The surface this binder covers is a patch of helices and adjoining loops on a DNA repair enzyme, the methylated-DNA--protein-cysteine methyltransferase from Campylobacteraceae. The binder is a 65-residue minibinder. Every structure and binding outcome here comes from computational prediction, with nothing measured at the bench.

Target sequence: MQKSYMKTPVGNLEIMADEIGIREINFTNNFINLDTKNTHIKKCIKELNEYFSGNLREFSVNLHIVATQFQRSVYEALLCIKYGKTATYGDIAKMINLPKSYRAVGNANSKNKIPIIIPCHRIVSQNSIGGYSGGIEIKKFLLDLESKFN

Starting binder: QFKLNLSNMTKEEALMELEDMIEYYEEEIEDMIEEGGLDSEELIAYKVILNQYKELKKKYEKLSQ

Modelled complex:
């Protein structure tokens, strides 16, 4: 497992990958200037820079999603929510054919190891922005960014 | 209906899947009880499924691998 750090408008990100793809993106106060030879990390940093500049609508970097079968179904549904769009927890539950599972969807959403790229920030509550594992200020920033450039 | 497939998993992988399903059914059962459906056929079925997962988890915990 290799890692690198990047500075972004929402703070520092720790990016972790193996030979298959990106494993984790973590919000952190730490920064270490690491050169990486991992091509997935290099591409991830490039695409995240383009994303935060408003110049990227879809990520193409390879992901290595390590998750349970239920969690994976939620994350695959999340990946279908387009840039600048949002969905409710109930919408995701319907997409995975478990329409009453909205709380379990929320739990899986909060355990997302690859935020931003797997767009857990695009799930909202019916009448509010809802929560976010990185904090509501980051969620608000990401949603405002996508609304501005959509 | 979500179907869990444990074939060809390590003990650790299978336990992760079973723990996730136990949590799923525990939360769904709590929601049904809070809504006043204590004796519904759906609640009874969910409790049976939850118990099956708990028993299967116990079996996996006893494996030496």
């Amino acid at each position: 497992m290799q890692k690198s750090y990047m500075k972004t408008p929402v703070g520092n990100l720790e990016i972790m990958a193996d030979e298959i793809g990106i494993r984790e993106i973590n919000f952190t106060n730490n920064f270490i200037n690491l050169d990486t030879k991992n091509t997935h990390i290099k591409k991830c940093i490039k695409e995240l820079n383009e994303y935060f500049s408003g110049n990227l609508r879809e990520f193409s970097v390879n992901l290595h999603i390590v998750a349970t079968q239920f969690q994976r179904s939620v994350y695959e549904a999340l990946l279908c929510i387009k840039y600048g769009k949002t969905a409710t927890y109930g919408d995701i539950a319907k997409m995975i054919n478990l329409p009453k599972s909205y709380r379990a969807v929320g739990n899986a959403n909060s355990k997302n190891k690859i935020p931003i790229i797997i767009p857990c920030h695009r799930i909202v509550s019916q009448n509010s922005i809802g929560g976010y594992s990185g904090g509501i200020e980051i969620k608000k920033f990401l949603l405002d960014l996508e609304s501005k450039f959509n | 209906q979500f179907k869990l497939n444990l074939s060809n998993m390590t003990k650790e992988e299978a336990l992760m899947e079973l723990e996730d399903m136990i949590e799923y059914y525990e939360e769904e059962i709590e929601d049904m009880i809070e809504e006043g459906g204590l004796d519904s056929e759906e609640l009874i079925a969910y409790k049976v499924i939850l118990n099956q997962y708990k028993e299967l988890k116990k079996k996996y915990e006893k494996l030496s691998q």

At the outset, the binder's Phe2 and Asn5, in its N-terminal loop, and Glu17, Asp20 and Met21, on its first helix, gather around the target's Thr68, Gln69 and Phe70. Further along that helix, Tyr24 lies against the target's Phe70, Ser101 and Ala104, while Glu23 and Asp31 pair with its Lys111 and Arg103. Glu42, on the binder's second helix, reaches the target's Lys100. Each step makes a substitution in the baseline, meaning the best design so far, and is judged against it.

The first step changes the binder's glutamate 23 to isoleucine. In this variant, predicted recognition of the target is poorer. Glu23, on the first helix, hydrogen bonds to the target's Asn107 and forms a salt bridge with Lys111. Isoleucine can do neither, and the variant cannot be placed on the target with confidence. Those polar partners probably need a polar side chain opposite them. Glu23 stays.

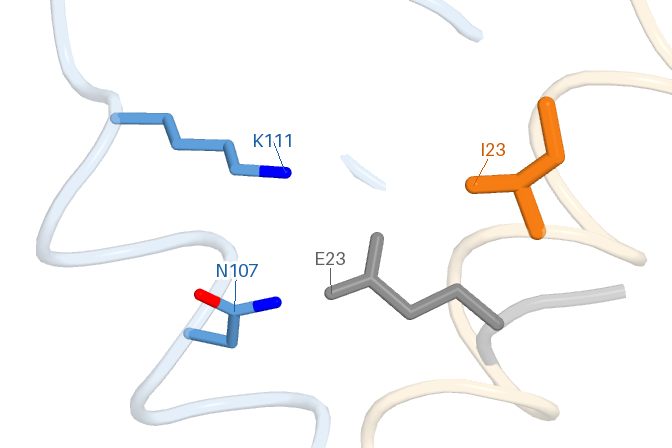
Glutamate 23 to isoleucine beside the target's Asn107 and Lys111, with the old side chain in gray, the new one in orange and target residues in blue. Here and below, any dashes link polar atoms that lie close in one sampled model; the description keeps to bonds found in a majority of the models.

Introduced into the same helix, glutamate 17 to threonine is a large setback for predicted binding. Glu17 rests against the target's Thr68 and Gln69 and hydrogen bonds to the Gln69 backbone. No reliable binding geometry emerges with threonine. It has a hydroxyl, but is likely too short to reach the same backbone, so the baseline keeps its glutamate.

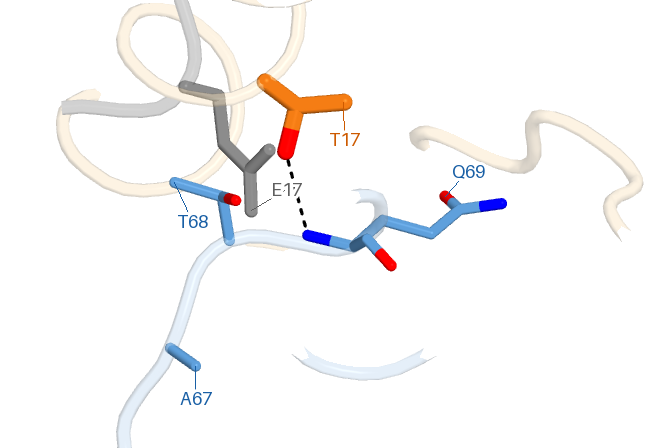
Glutamate 17 to threonine, with the target's Ala67, Thr68 and Gln69.

As a result of changing glutamate 17 to leucine, computed affinity decreases. Again the binder's placement is uncertain. Leucine is nearer to glutamate in size and could plausibly keep some contact with Thr68 and Gln69, which may be why it costs less than threonine. Its side chain cannot hydrogen bond, however, and it is dropped.

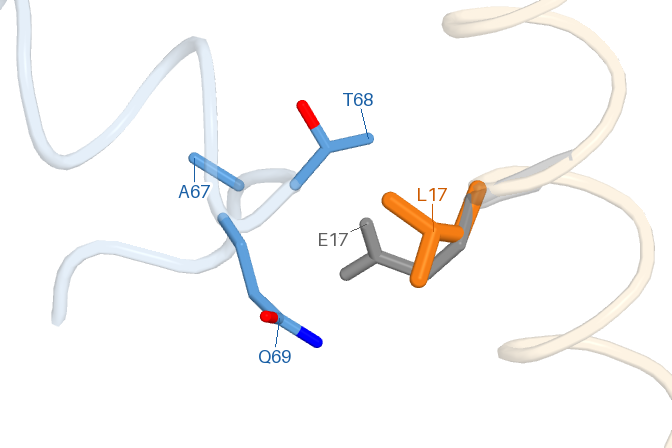
Glutamate 17 to leucine, with the variant laid onto the earlier design's pose near the target's Ala67, Thr68 and Gln69.

Where phenylalanine 2 is changed to isoleucine, the binder's predicted affinity is preserved. From the N-terminal loop, Phe2 touches the target's Gln69, Phe70 and Leu98. Isoleucine keeps the hydrophobic partners, Phe70 and Leu98, but gives up Gln69, and the binder's Met21 also loses touch with Phe70. A nonpolar side chain seems to be enough here, with or without a ring. With nothing gained, Phe2 remains.

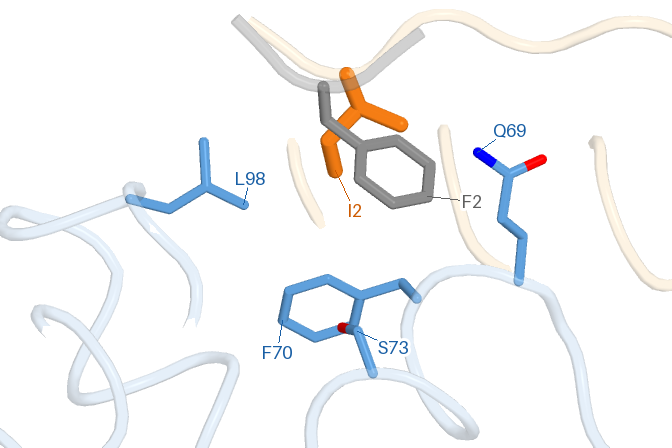
Phenylalanine 2 to isoleucine, with the target's Gln69, Phe70, Ser73 and Leu98.

The binder with glutamate 27 changed to isoleucine is predicted to outbind the baseline by a wide margin. Glu27, on the first helix, only grazes the target's Arg103, Ala104 and Asn107, whereas isoleucine settles against all of them. Although this patch looks polar, the alanine methyl group and the carbon stem of the arginine offer nonpolar surface, which a branched hydrocarbon probably covers better than a carboxylate that prefers water.

Nearby, the binder's Tyr24 and Glu28 gain hydrogen bonds to the target's Ser101, with Glu28 also resting against it. The Met21 contact with Phe70 and the Glu42 salt bridge with Lys100 drop out. Ile27 is carried forward in the new baseline.

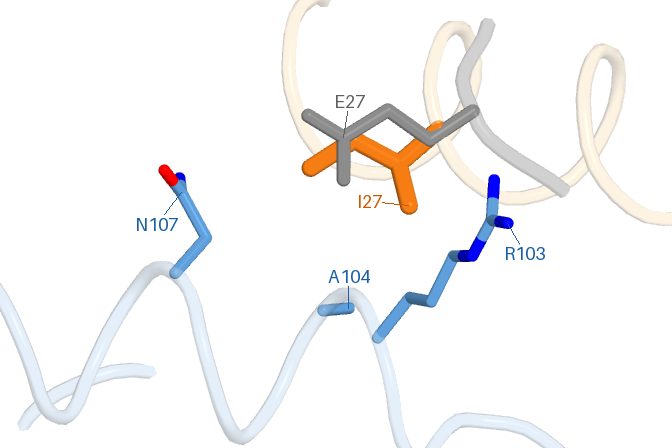
Glutamate 27 to isoleucine, with the target's Arg103, Ala104 and Asn107.

In the asparagine 5 to threonine variant, modelled recognition of the target is intact. In the current baseline this loop residue only brushes the target's Gln69, while Thr5 makes a backbone hydrogen bond to it. Asn5 made such a bond in the starting design, so the contact appears to come and go without needing a particular side chain. Asn5 is retained.

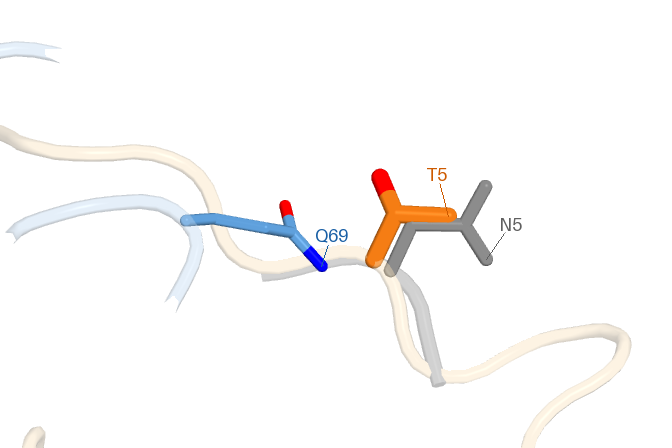
Asparagine 5 to threonine, with the target's Gln69.

Changing aspartate 20 to isoleucine is a severe setback for computed binding. Asp20, on the first helix, sits against the target's Thr68 and hydrogen bonds to it. With isoleucine, the prediction finds no convincing arrangement of the complex. A bulkier, nonpolar group is presumably a poor replacement for a compact carboxylate at this close polar contact, and Asp20 stays.

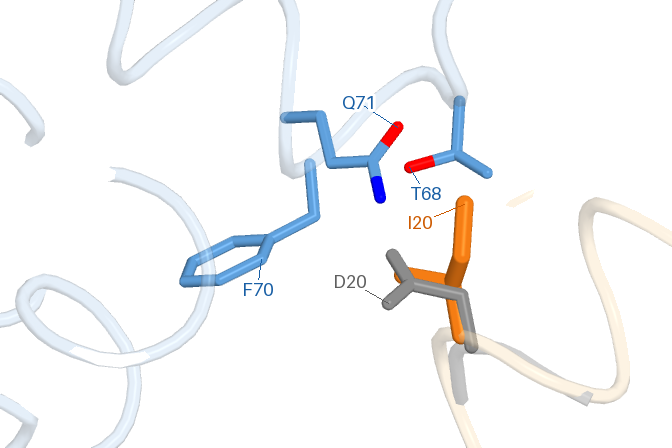
Aspartate 20 to isoleucine, with the variant laid onto the earlier design's pose near the target's Thr68, Phe70 and Gln71.

With glutamate 23 changed to arginine, predicted affinity decreases. The hydrogen bond to the target's Asn107 fades to a glancing contact, and the salt bridge with Lys111 disappears. Arginine is polar, but it brings a positive charge toward a lysine. Taken with the isoleucine result, this suggests that the site wants an acidic side chain in particular. The baseline is unchanged.

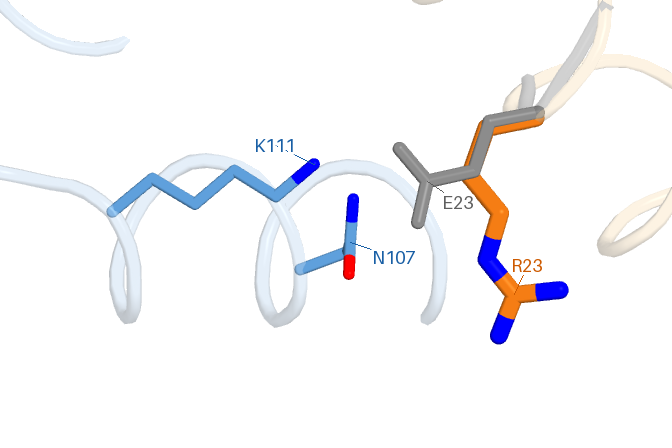
Glutamate 23 to arginine, with the target's Asn107 and Lys111.

Where glutamate 17 becomes tyrosine, modelled affinity falls steeply. In this baseline Glu17 lies against the target's Thr68 and still hydrogen bonds to the Gln69 backbone, while the tyrosine variant has no dependable placement. A large, rigid ring probably cannot put its hydroxyl where the carboxylate sits. Threonine, leucine and tyrosine all fall short, which points to a need for both glutamate's reach and its hydrogen bonding. Glu17 is kept.

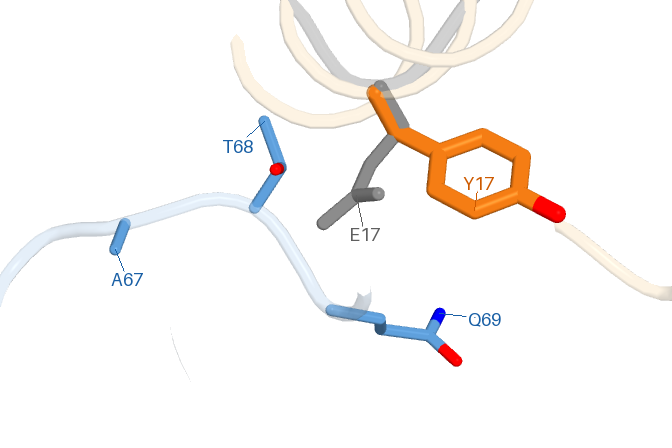
Glutamate 17 to tyrosine, with the variant laid onto the earlier design's pose near the target's Ala67, Thr68 and Gln69.

The binder with glutamate 28 changed to valine roughly matches the baseline in predicted binding. Glu28, on the first helix, touches and hydrogen bonds to the target's Ser101, whereas valine merely skims Lys100. The binder's Tyr24 loses its hydrogen bond to Ser101 too. Meanwhile, its Glu35 gains a hydrogen bond to the target's Tyr102, and Glu42 recovers the salt bridge with Lys100. These gains may offset the losses, and valine is not adopted.

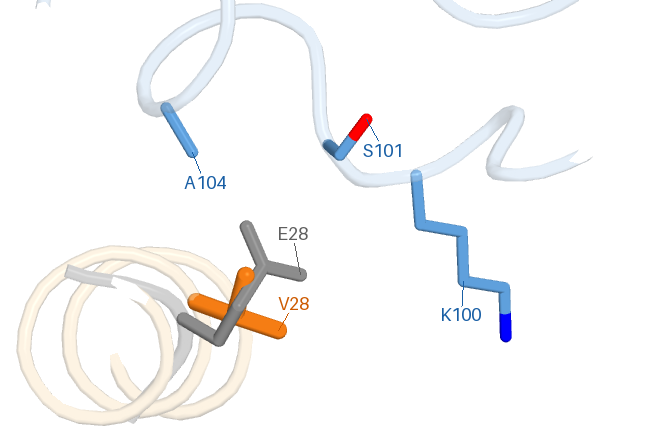
Glutamate 28 to valine, with the target's Lys100, Ser101 and Ala104.

In the glutamate 28 to leucine variant, predicted recognition is essentially intact. Leucine, longer than valine, stays in contact with the target's Ser101. The hydrogen bonds to that serine from binder positions 24 and 28 are again lost, and Glu42 again pairs with Lys100. Both results suggest that the Ser101 hydrogen bonds are replaceable and unlikely to be the main reason Ile27 helps. Glu28 stays.

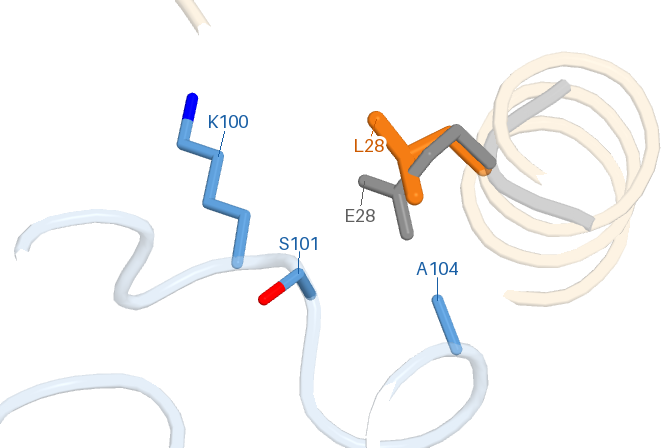
Glutamate 28 to leucine, with the target's Lys100, Ser101 and Ala104.

Glutamate 34 to glutamine is a neutral change for computed binding. Glu34, toward the end of the first helix, forms a salt bridge with the target's Arg103, and the uncharged glutamine makes no lasting contact. Salt bridges at the edge of an interface often add little because water competes for both charges, and that may be the case here. The baseline keeps Glu34.

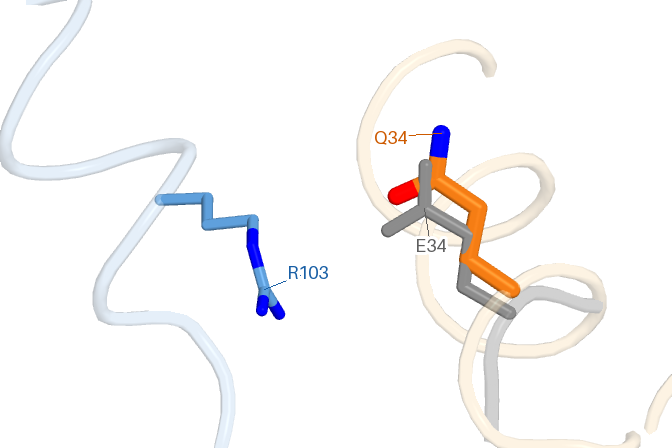
Glutamate 34 to glutamine, with the target's Arg103.

As a result of changing aspartate 20 to serine, predicted affinity drops sharply. Yet serine still touches the target's Thr68 and still hydrogen bonds to it, so the contacts do not explain the loss. Since isoleucine also fares badly, aspartate's charge or exact geometry may matter beyond simply supplying a hydrogen bond. Asp20 remains.

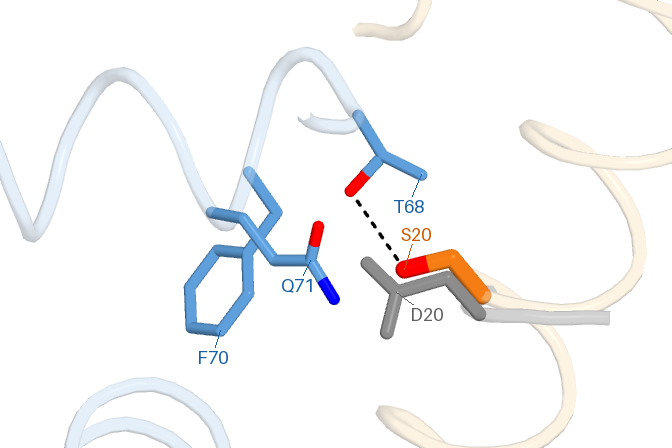
Aspartate 20 to serine, with the target's Thr68, Phe70 and Gln71.

Where isoleucine 27 is changed to asparagine, the binder's expected affinity slips a long way. Asparagine keeps contact with the target's Arg103 but lets go of Ala104 and Asn107, and the binder's Tyr24 and Glu28 lose their hydrogen bonds to Ser101. Neither acidic glutamate nor neutral asparagine approaches isoleucine here, so its advantage probably comes from nonpolar bulk and fit, beyond just removing a charge. Ile27 is retained.

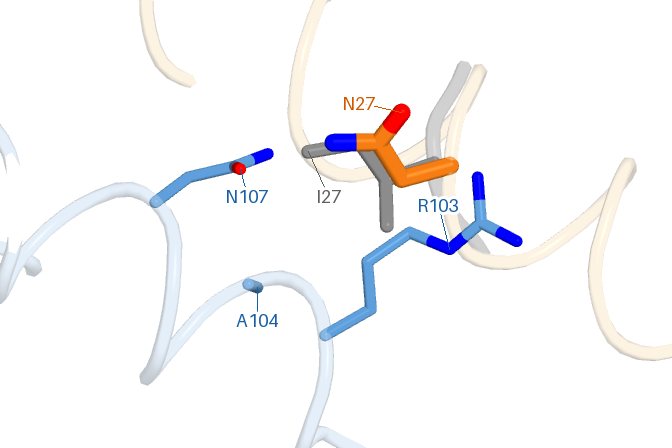
Isoleucine 27 to asparagine, with the target's Arg103, Ala104 and Asn107.

The binder with leucine 4 changed to isoleucine outbinds the baseline in the prediction. Leu4, in the N-terminal loop, hardly reaches the target's Gln69, while isoleucine lies firmly against it. The two side chains are isomers, so shape is the likely cause: branching closer to the backbone may present more surface to the glutamine or steady the loop. Ile4 joins Ile27 in the baseline.

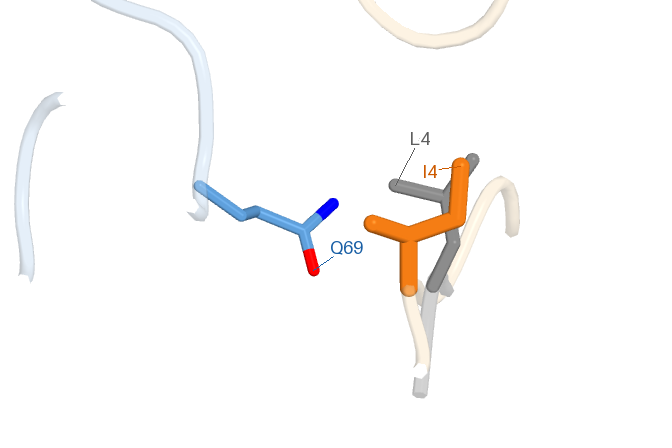
Leucine 4 to isoleucine, with the target's Gln69.

In the leucine 18 to isoleucine variant, computed recognition of the target is about the same. This position is on the first helix, but neither side chain makes a persistent contact with the target. A conservative swap away from the interface would be expected to matter little, and Leu18 stays.

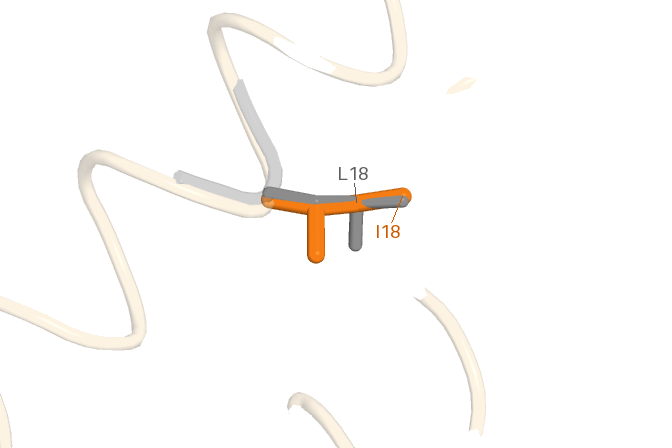
Leucine 18 to isoleucine, with no target residue close enough to be drawn.

Introduced into the N-terminal loop, isoleucine 4 to arginine is a setback for predicted binding. Arginine has no stable contact in place of isoleucine's with the target's Gln69, and the binder's Phe2 also comes away from Gln69, Phe70 and Leu98. A long, charged side chain seems to loosen this end of the loop from the target, so Ile4 is kept.

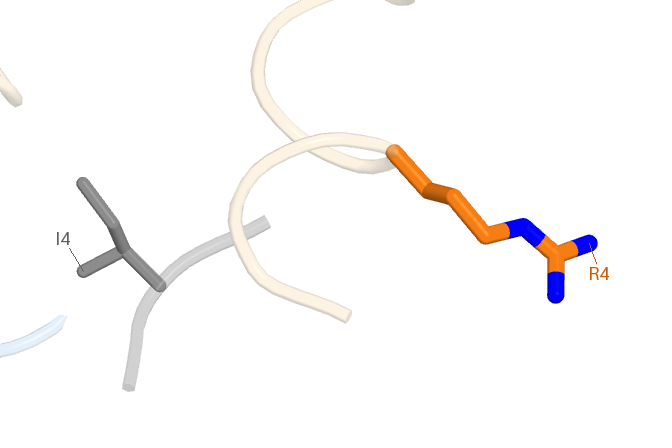
Isoleucine 4 to arginine, with the old binder laid onto the new pose and no target residue close enough to be drawn.

The best design overall therefore carries glutamate 27 to isoleucine and leucine 4 to isoleucine. It is predicted to bind far better than the starting design, and its interface is modelled with confidence.

Final binder: QFKINLSNMTKEEALMELEDMIEYYEIEIEDMIEEGGLDSEELIAYKVILNQYKELKKKYEKLSQ

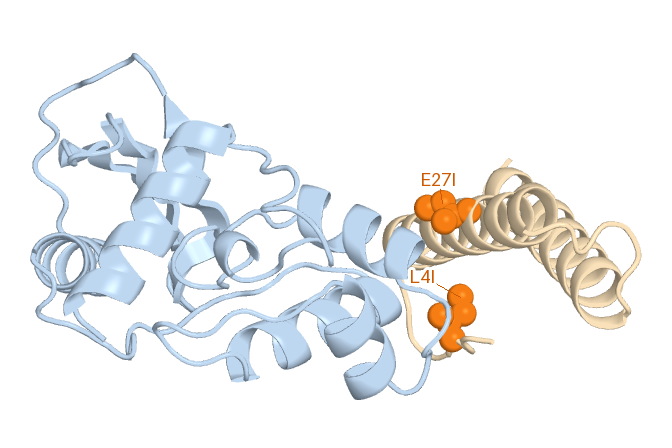
The whole final complex, with the target in pale blue, the binder in pale orange and the side chains that differ from the start as orange spheres.

For this target, the predictions favor acidic anchors combined with well-fitted nonpolar contacts. The binder's Glu17 and Asp20 should stay opposite the target's Thr68 and Gln69, and Glu23 opposite Asn107 and Lys111. Position 27 does best with a branched hydrophobic side chain, isoleucine among those tried, against Arg103, Ala104 and Asn107. In the loop, isoleucine is preferred at position 4 beside Gln69, and either phenylalanine or isoleucine serves at position 2 against Phe70 and Leu98. The binder's Met16, Met21, Tyr24 and Asp31 also contact the target in the final model, but their importance is untested. Positions 5, 18, 28 and 34 tolerate the substitutions tried.

The predictions argue against replacing the acids at 17, 20 and 23, even with other hydrogen-bonding residues, against polar side chains at 27, and against arginine at 4.